A histidine sits on the helical face of this target, an HPt domain-containing protein from Silicimonas, beside a hydrophobic patch bordered by acidic side chains. HPt domains generally use a conserved histidine to relay a phosphoryl group in signalling.

The target sequence: MINTNRIDELREEVGPDDLNEVIELFCEEMEETLSTLDQTALQDLPGQLHFLKGSALNLGLDRVSDLCRAEELRLKSDPTVAPDISAIRQAYCDARQILSSL

The starting design, a 91-residue minibinder: ENKIEKLREFFERFFENYVRRYAYRLGLERDEEFREEAEELLDEFYEKMEEILERFKNSGDRREALREMLRVLAYFNGEFESMAEEYKRNR

Co-folded model of the target and the binder:
Amino acid sequence: MINTNRIDELREEVGPDDLNEVIELFCEEMEETLSTLDQTALQDLPGQLHFLKGSALNLGLDRVSDLCRAEELRLKSDPTVAPDISAIRQAYCDARQILSSL
Amino acid sequence: ENKIEKLREFFERFFENYVRRYAYRLGLERDEEFREEAEELLDEFYEKMEEILERFKNSGDRREALREMLRVLAYFNGEFESMAEEYKRNR
């Protein structure tokens, strides 16, 4: 589920003329990061998960951010275990469809 | 002229509001150690936003400035969330 309060706050701060551009840029950056996760070395994954977490928080994608936080913490405690990237991608895909309807 | 600076001001308020609301939700708004660390993180955020403003104010490349500001915001959201969750676990 999307936290629409974050989208409303973003709308108030950037204004209606810029809102769509801001949302599209966040989505572009997140999608680029998501597209490379399978090819990212385990030692570099925490940084990409950290970025996805922060980007998701800006758009109110709470499930995406929760999953990214959980995997980031798990990698810090055991860097030899691969994260569940498919769950993150599915959560993003679900949220992306909702964002497109706004 | 002022479009990039106006974006900087909007994103600074956006991050400040996030920090304040999150601290309030966790009961940390009066914790001195948390406030000091949050202020350090905010100072770093302001420095990065100023660097973007200086880099792009003469070129007028508003879209690239916006992209850079969003990247900085995403990074600092993650940093603040990690810091606040650590305080939550220790409190």

All structures here were predicted by computer, and all outcomes were calculated from their interfaces rather than measured.

The binder laid its first helix against the target's N-terminal stretch, from Arg6 to Val14. Its third helix crossed the target's acidic border and hydrophobic patch to reach His50 and Lys53. Each round mutated the best design so far, initially the starting one, and only improvements were carried forward.

Round 1 changed Leu70 to Met, Arg71 to Glu and Ser82 to Met. The leucine had rested on target Leu25 and Phe26, the arginine had paired with target Glu29, and the serine had hydrogen-bonded to target Lys53. Predicted binding deteriorated sharply, and the binder could no longer be placed reliably. A carboxylate facing Glu29 would plausibly be repelled, but the three effects could not be separated.

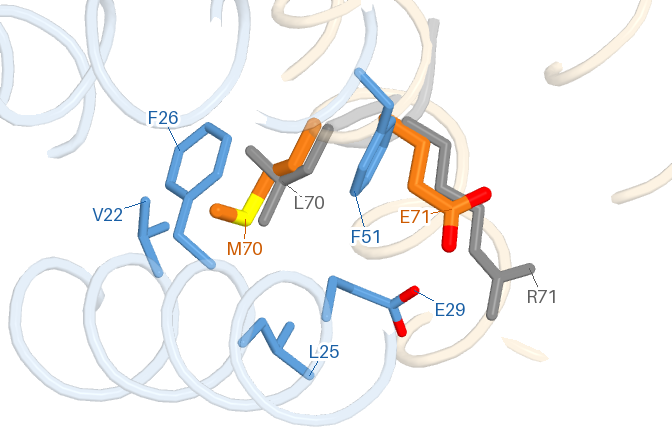
Leu70 to Met and Arg71 to Glu overlaid on the earlier pose, with old side chains gray, new ones orange, and target residues including Leu25, Phe26 and Glu29 blue. The close-ups each come from a single predicted structure, whose polar contacts are dashed; some don't hold up in repeat predictions, and the text doesn't count them.

Round 2 combined Leu7 to Asp, Asn17 to Ser and Glu85 to Asp. Leu7 had made no lasting target contact, while Asn17 and Glu85 had grazed target Glu13 and Arg69, respectively. This variant was expected to bind less tightly than the best design so far. Asp85 gained a salt bridge to Arg69, but binder Phe14 lost target Leu10, and binder Arg62 and Leu66 lost their interactions with target Glu21. A charge at position 7 may have disturbed the binder's own packing.

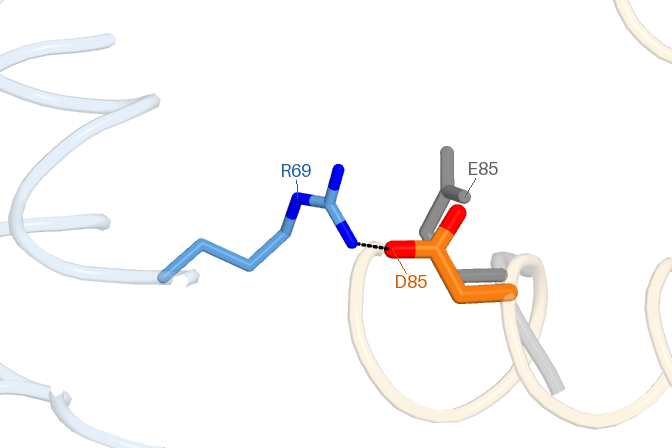
Glu85 to Asp beside target Arg69.

Round 3 brought Leu66 to Glu, Leu70 to Asp and Tyr75 to Pro. The leucines had covered target Glu21, Val22, Leu25 and Phe26, and the tyrosine had lain against target His50, with a backbone hydrogen bond to it. Together the mutations severely hindered modelled binding, and no dependable pose emerged. Burying acids on a greasy patch is costly and proline disrupts helices, so any of them could have contributed.

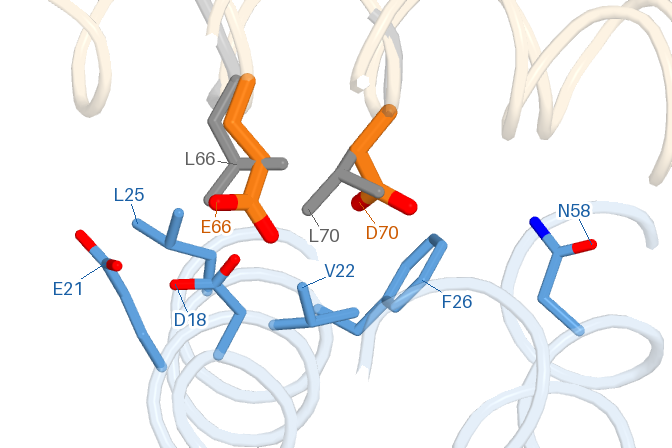
Leu66 to Glu and Leu70 to Asp overlaid on the earlier pose, near target Glu21, Val22, Leu25 and Phe26.

Round 4 changed Phe11 to Trp, Arg13 to His and Arg63 to Val. Phe11 had touched target Val14, Arg13 had paired with target Glu13, and Arg63 had reached over target Leu25 to Glu21 and Glu28. Carrying these mutations, the binder was predicted to bind far worse. Its placement became uncertain, perhaps through lost positive charge, crowding by the indole, or both.

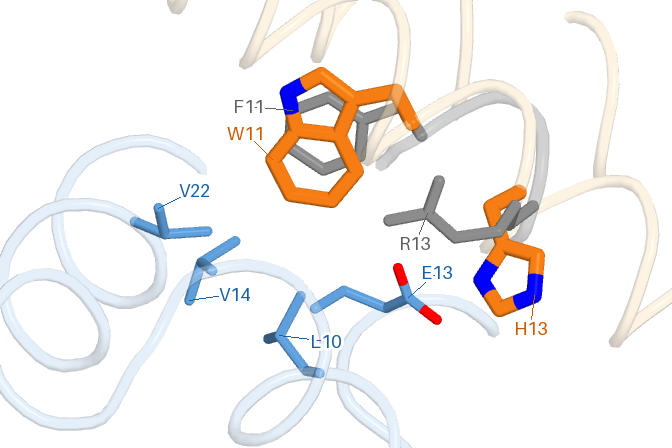
Phe11 to Trp and Arg13 to His near target Leu10, Glu13 and Val14.

Round 5 took Glu85 to Gln, where the glutamate had only brushed target Arg69. In the model, the variant behaved much like the best design so far. The glutamine settled against Arg69, suggesting that this peripheral position did not need a charge.

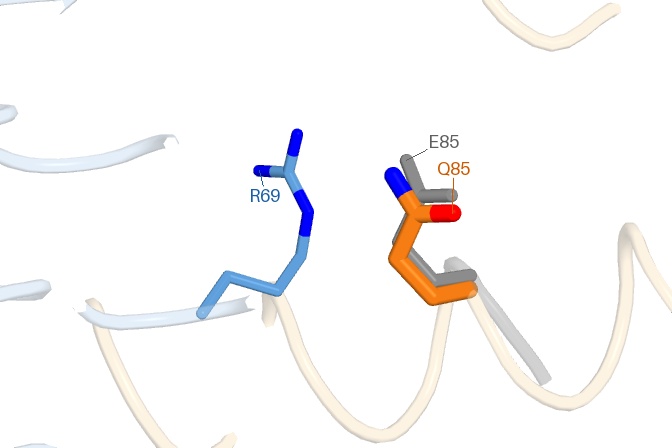
Glu85 to Gln beside target Arg69.

Round 6 changed Tyr22 to Phe, removing a hydroxyl from a residue with no persistent target contact. Computed binding deteriorated. The phenylalanine also stayed off the target. Binder Lys3 gained a salt bridge to target Asp18, while those from binder Arg62 and Glu81 to target Glu21 and Lys53 disappeared. Nothing local explained these distant shifts.

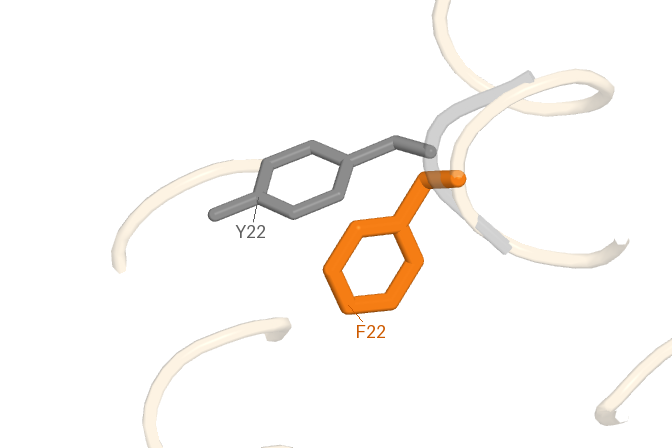
Tyr22 to Phe, with no target residue near enough to draw.

Round 7 changed Phe14 to Val. The ring had nestled among target Arg6, Glu9, Leu10, Glu13 and Asn58. Taken alone, this mutation was expected to leave binding about as tight. Valine reached only Glu13, and the neighbours rearranged, with binder Arg21 taking over from Arg13 in a salt bridge to that glutamate. The ring's broad contact was apparently dispensable.

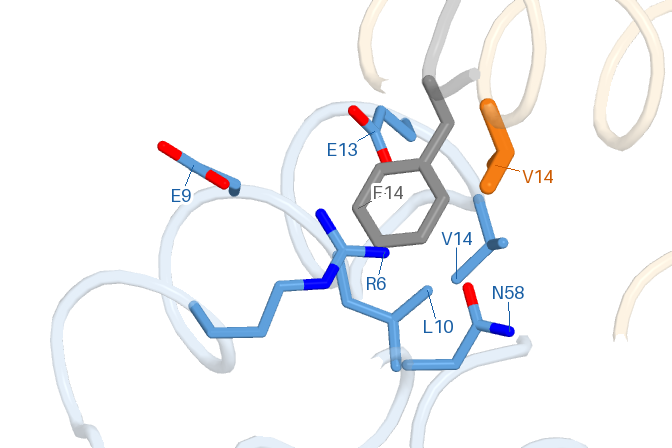
Phe14 to Val among target Arg6, Glu9, Leu10, Glu13 and Asn58.

Round 8 tried Arg63 to Lys. The arginine had bridged target Glu21 and Glu28 while lying on Leu25. For this binder, the swap hindered predicted binding. Lysine merely skimmed Leu25 and Glu28 and formed neither salt bridge. Charge alone seemed insufficient, probably because spanning these acids took arginine's reach and broad guanidinium group.

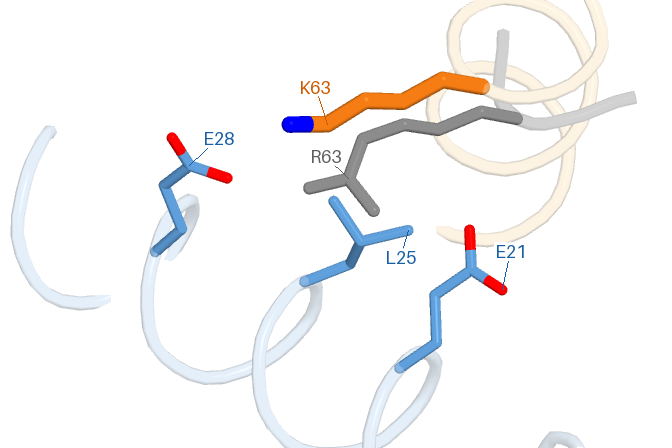
Arg63 to Lys near target Glu21, Leu25 and Glu28.

Round 9 changed Arg13 to Lys, at a salt bridge with target Glu13. Carrying it, the binder was modelled to bind like the best design so far. Lysine kept the bridge and lay along the glutamate, so with a single partner either cation seemed adequate.

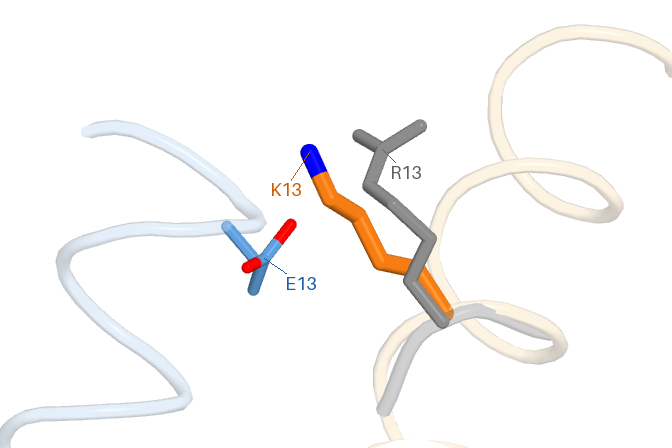
Arg13 to Lys beside target Glu13.

Round 10 reversed a charge with Glu79 to Arg. The glutamate had leaned on target His50 and hydrogen-bonded to it. The variant behaved as a roughly equivalent binder in the prediction. Arginine kept the packing without the hydrogen bonds. New links from binder Arg63 to target Glu24 and from binder Ser82 to target Glu72 may have compensated.

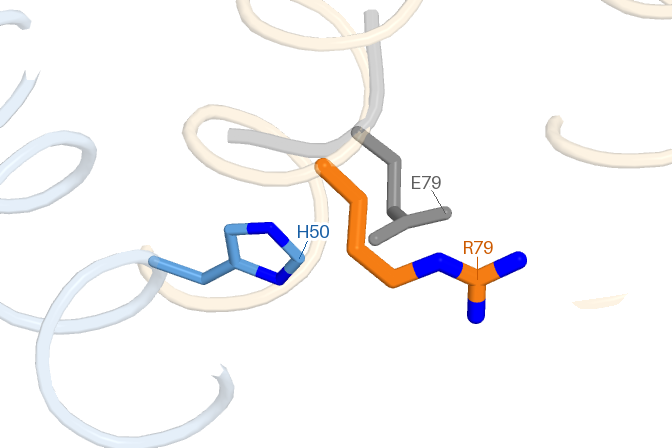
Glu79 to Arg beside target His50.

Round 11 changed Phe14 to Leu, again replacing the ring that lay between the target's N-terminal stretch and Asn58. Predicted binding deteriorated. Leucine touched only target Glu13, and binder Tyr18 moved from target Arg6 to Leu57. Valine had shed the same ring contacts without penalty, so their loss was no explanation; leucine's shape may simply have fitted less well.

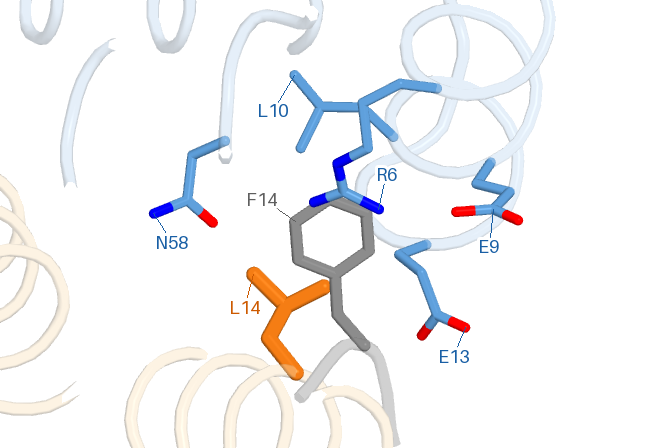
Phe14 to Leu among target Arg6, Glu9, Leu10, Glu13 and Asn58.

Round 12 changed Arg71 to His, at the salt bridge with target Glu29. On its own, this mutation was expected to loosen binding. Histidine hydrogen-bonded to Glu29 and touched target Phe51, but binder Leu66 lost target Val22 and binder Arg67 lost its bridge to target Glu28. A mostly neutral ring was probably a poor substitute for the ion pair.

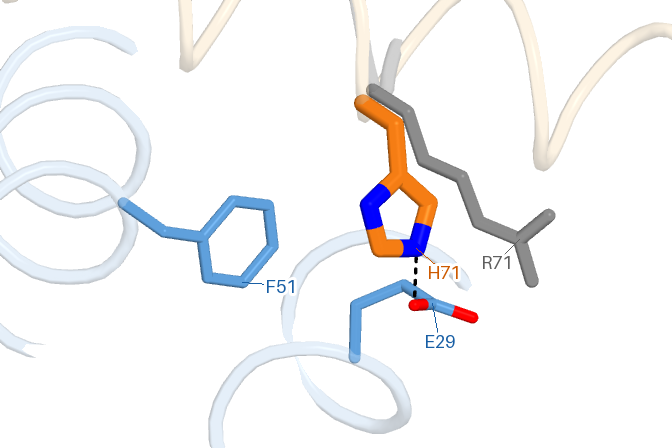
Arg71 to His near target Glu29 and Phe51.

Round 13 tried Arg71 to Tyr, replacing the same partner of target Glu29. This too hindered computed binding. Tyrosine rested on target Phe51 and left Glu29 unengaged. Both rings thus suggested that contact with Phe51 could not repay the lost salt bridge.

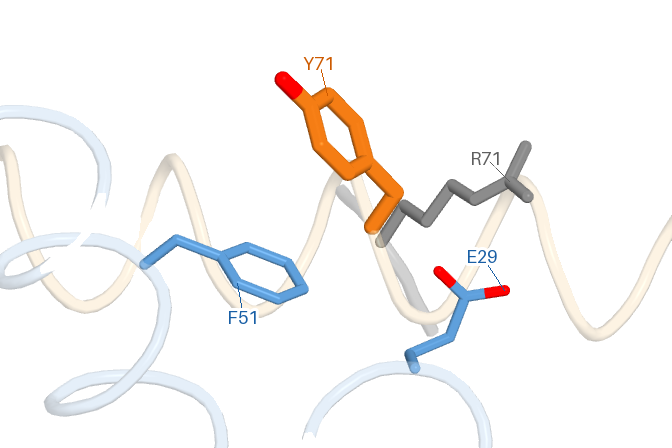
Arg71 to Tyr near target Glu29 and Phe51.

Round 14 changed Glu85 to His, at the glancing contact with target Arg69. With histidine there, the binder was predicted to bind about as well as before. The ring lay against Arg69 as glutamine had, again pointing to a tolerant position.

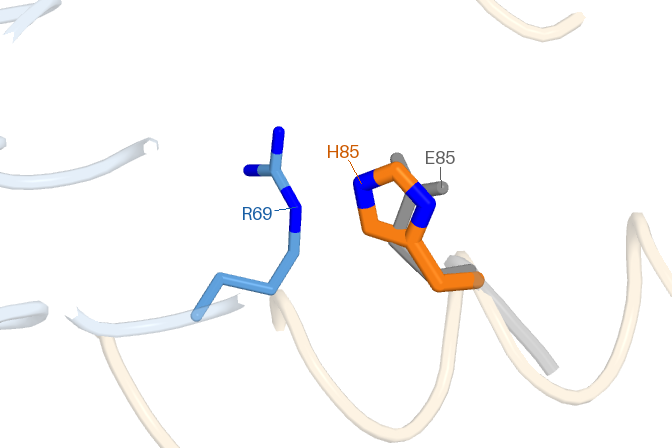
Glu85 to His beside target Arg69.

Round 15 shortened Leu7 to Ala, where the leucine had no regular target partner. The variant behaved as a weaker binder in the model. Alanine also stayed clear of the target, yet binder Leu66 came away from target Glu21 and Val22. As with aspartate earlier, the likely reading was that Leu7 supported the binding face from within.

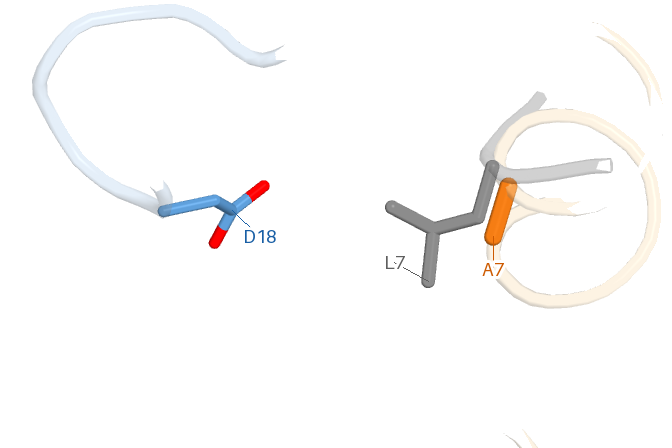
Leu7 to Ala near target Asp18.

Round 16 combined Phe10 to Tyr, Phe14 to Val and Ser59 to Thr. Phe10 had covered target Glu13 and Val14, Phe14 had sat around target Leu10, and Ser59 lay off the interface in the second helix. Predicted binding held steady. Tyr10 kept only target Val14, and the new valine only target Glu13. Binder Lys3 and Lys6 gained bridges to target Asp18, perhaps offsetting those lost from binder Arg13 and Arg63 to target Glu13 and Glu21.

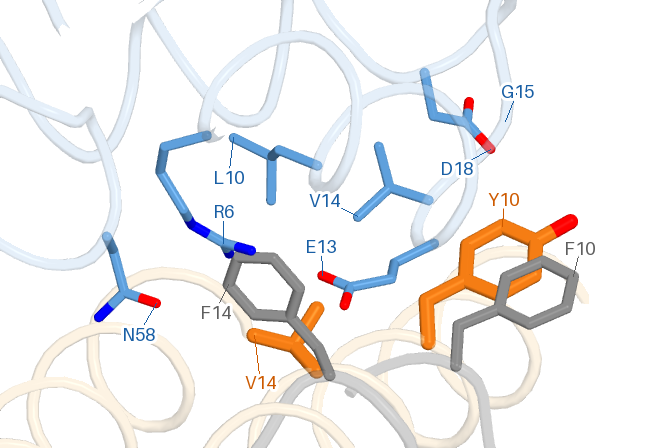
Phe14 to Val and Phe10 to Tyr near target Leu10, Glu13 and Val14.

Round 17 combined Asn17 to Lys, Glu36 to Arg and Glu81 to Asp. Asn17 had grazed target Glu13, Glu36 lay off the interface in the second helix, and Glu81 had bridged target Lys53 and Arg69 while touching Leu57. This variant was expected to bind more tightly, and became the best design so far. Lys17 formed a salt bridge with Glu13, Asp81 kept both bridges on a shorter side chain, and binder Glu85 settled against Arg69. Arg36 found no target partner. The added ion pair was a plausible cause, but none of these mutations was tested alone.

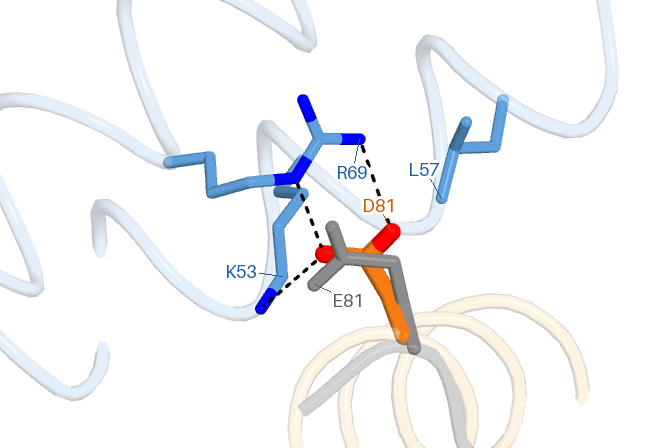
Glu81 to Asp among target Lys53, Leu57 and Arg69.

Round 18 repeated Glu85 to Gln on this new background, where the glutamate rested against target Arg69. The mutation was neutral for modelled binding. Glutamine preserved the contact, which again appeared not to depend on charge.

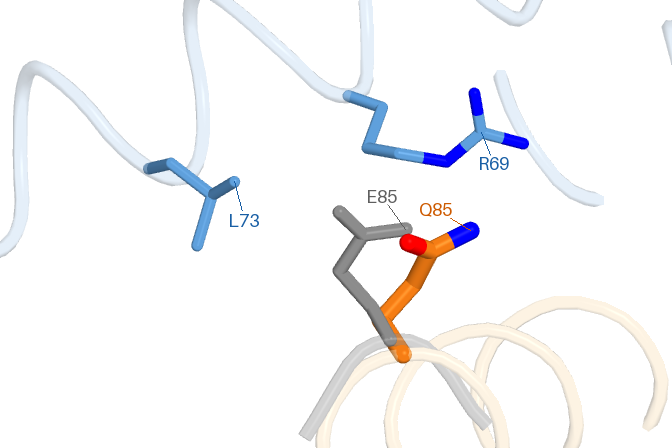
Glu85 to Gln near target Arg69 and Leu73.

Round 19 shortened Glu79 to Asp, where the glutamate had both pressed on and hydrogen-bonded to target His50. Carrying aspartate, the binder was predicted to bind better than the best design so far, and the mutation was kept. Asp79 retained the hydrogen bonds without the packing, and binder Tyr75 shifted its packing from His50 to target Phe51. The shorter acid may have held the histidine at less cost in flexibility, while letting the tyrosine find a more hydrophobic partner.

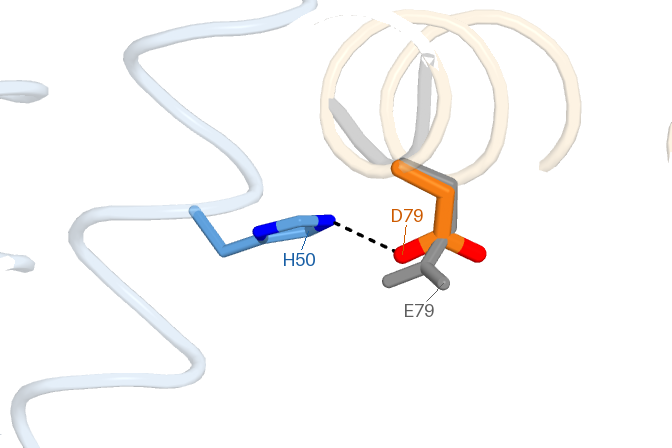
Glu79 to Asp beside target His50.

The best design overall carried Asn17 to Lys, Glu36 to Arg, Glu79 to Asp and Glu81 to Asp. Its interface was modelled with confidence, and its predicted binding was far better than that of the starting design.

Its sequence: ENKIEKLREFFERFFEKYVRRYAYRLGLERDEEFRREAEELLDEFYEKMEEILERFKNSGDRREALREMLRVLAYFNGDFDSMAEEYKRNR

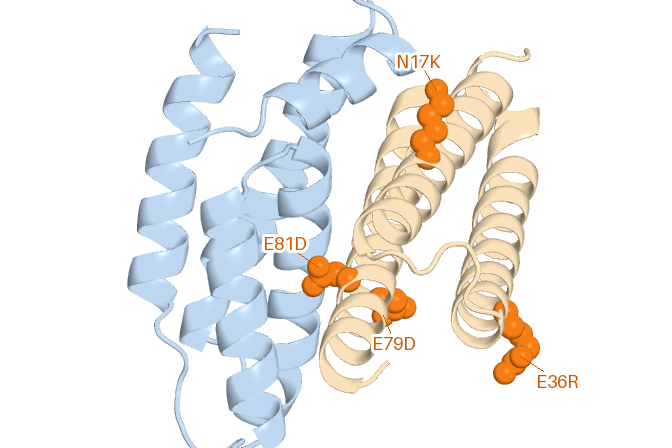
The whole final complex, with the target pale blue, the binder pale orange and side chains that differ from the start as orange spheres.

For this target, the predictions favored a helix with a hydrophobic centre and complementary charges on either side. Binder Leu66, Leu70 and Ala74 covered target Val22, Leu25, Phe26 and Phe51. Binder arginines at 62, 63, 67 and 71 met the acidic border, with single mutations supporting arginine at 63 and 71. Further along, binder Asn77 and Ser82 supplied hydrogen bonds, and short acids suited target His50, Lys53 and Arg69, the evidence being cleaner for binder Asp79 than for Asp81. On the first helix, the favored design set cations at 13 and 17 against target Glu13. Binder position 14 accepted Phe or Val, and 85 accepted Glu, Gln or His.

The predictions argued against lysine at binder position 63, histidine or tyrosine at 71 and leucine at 14. From combined mutations only, they also discouraged acids facing the hydrophobic patch or its acidic border, and proline in the third helix. They favored leaving binder Leu7 and Tyr22 in place, although neither made lasting contact with the target.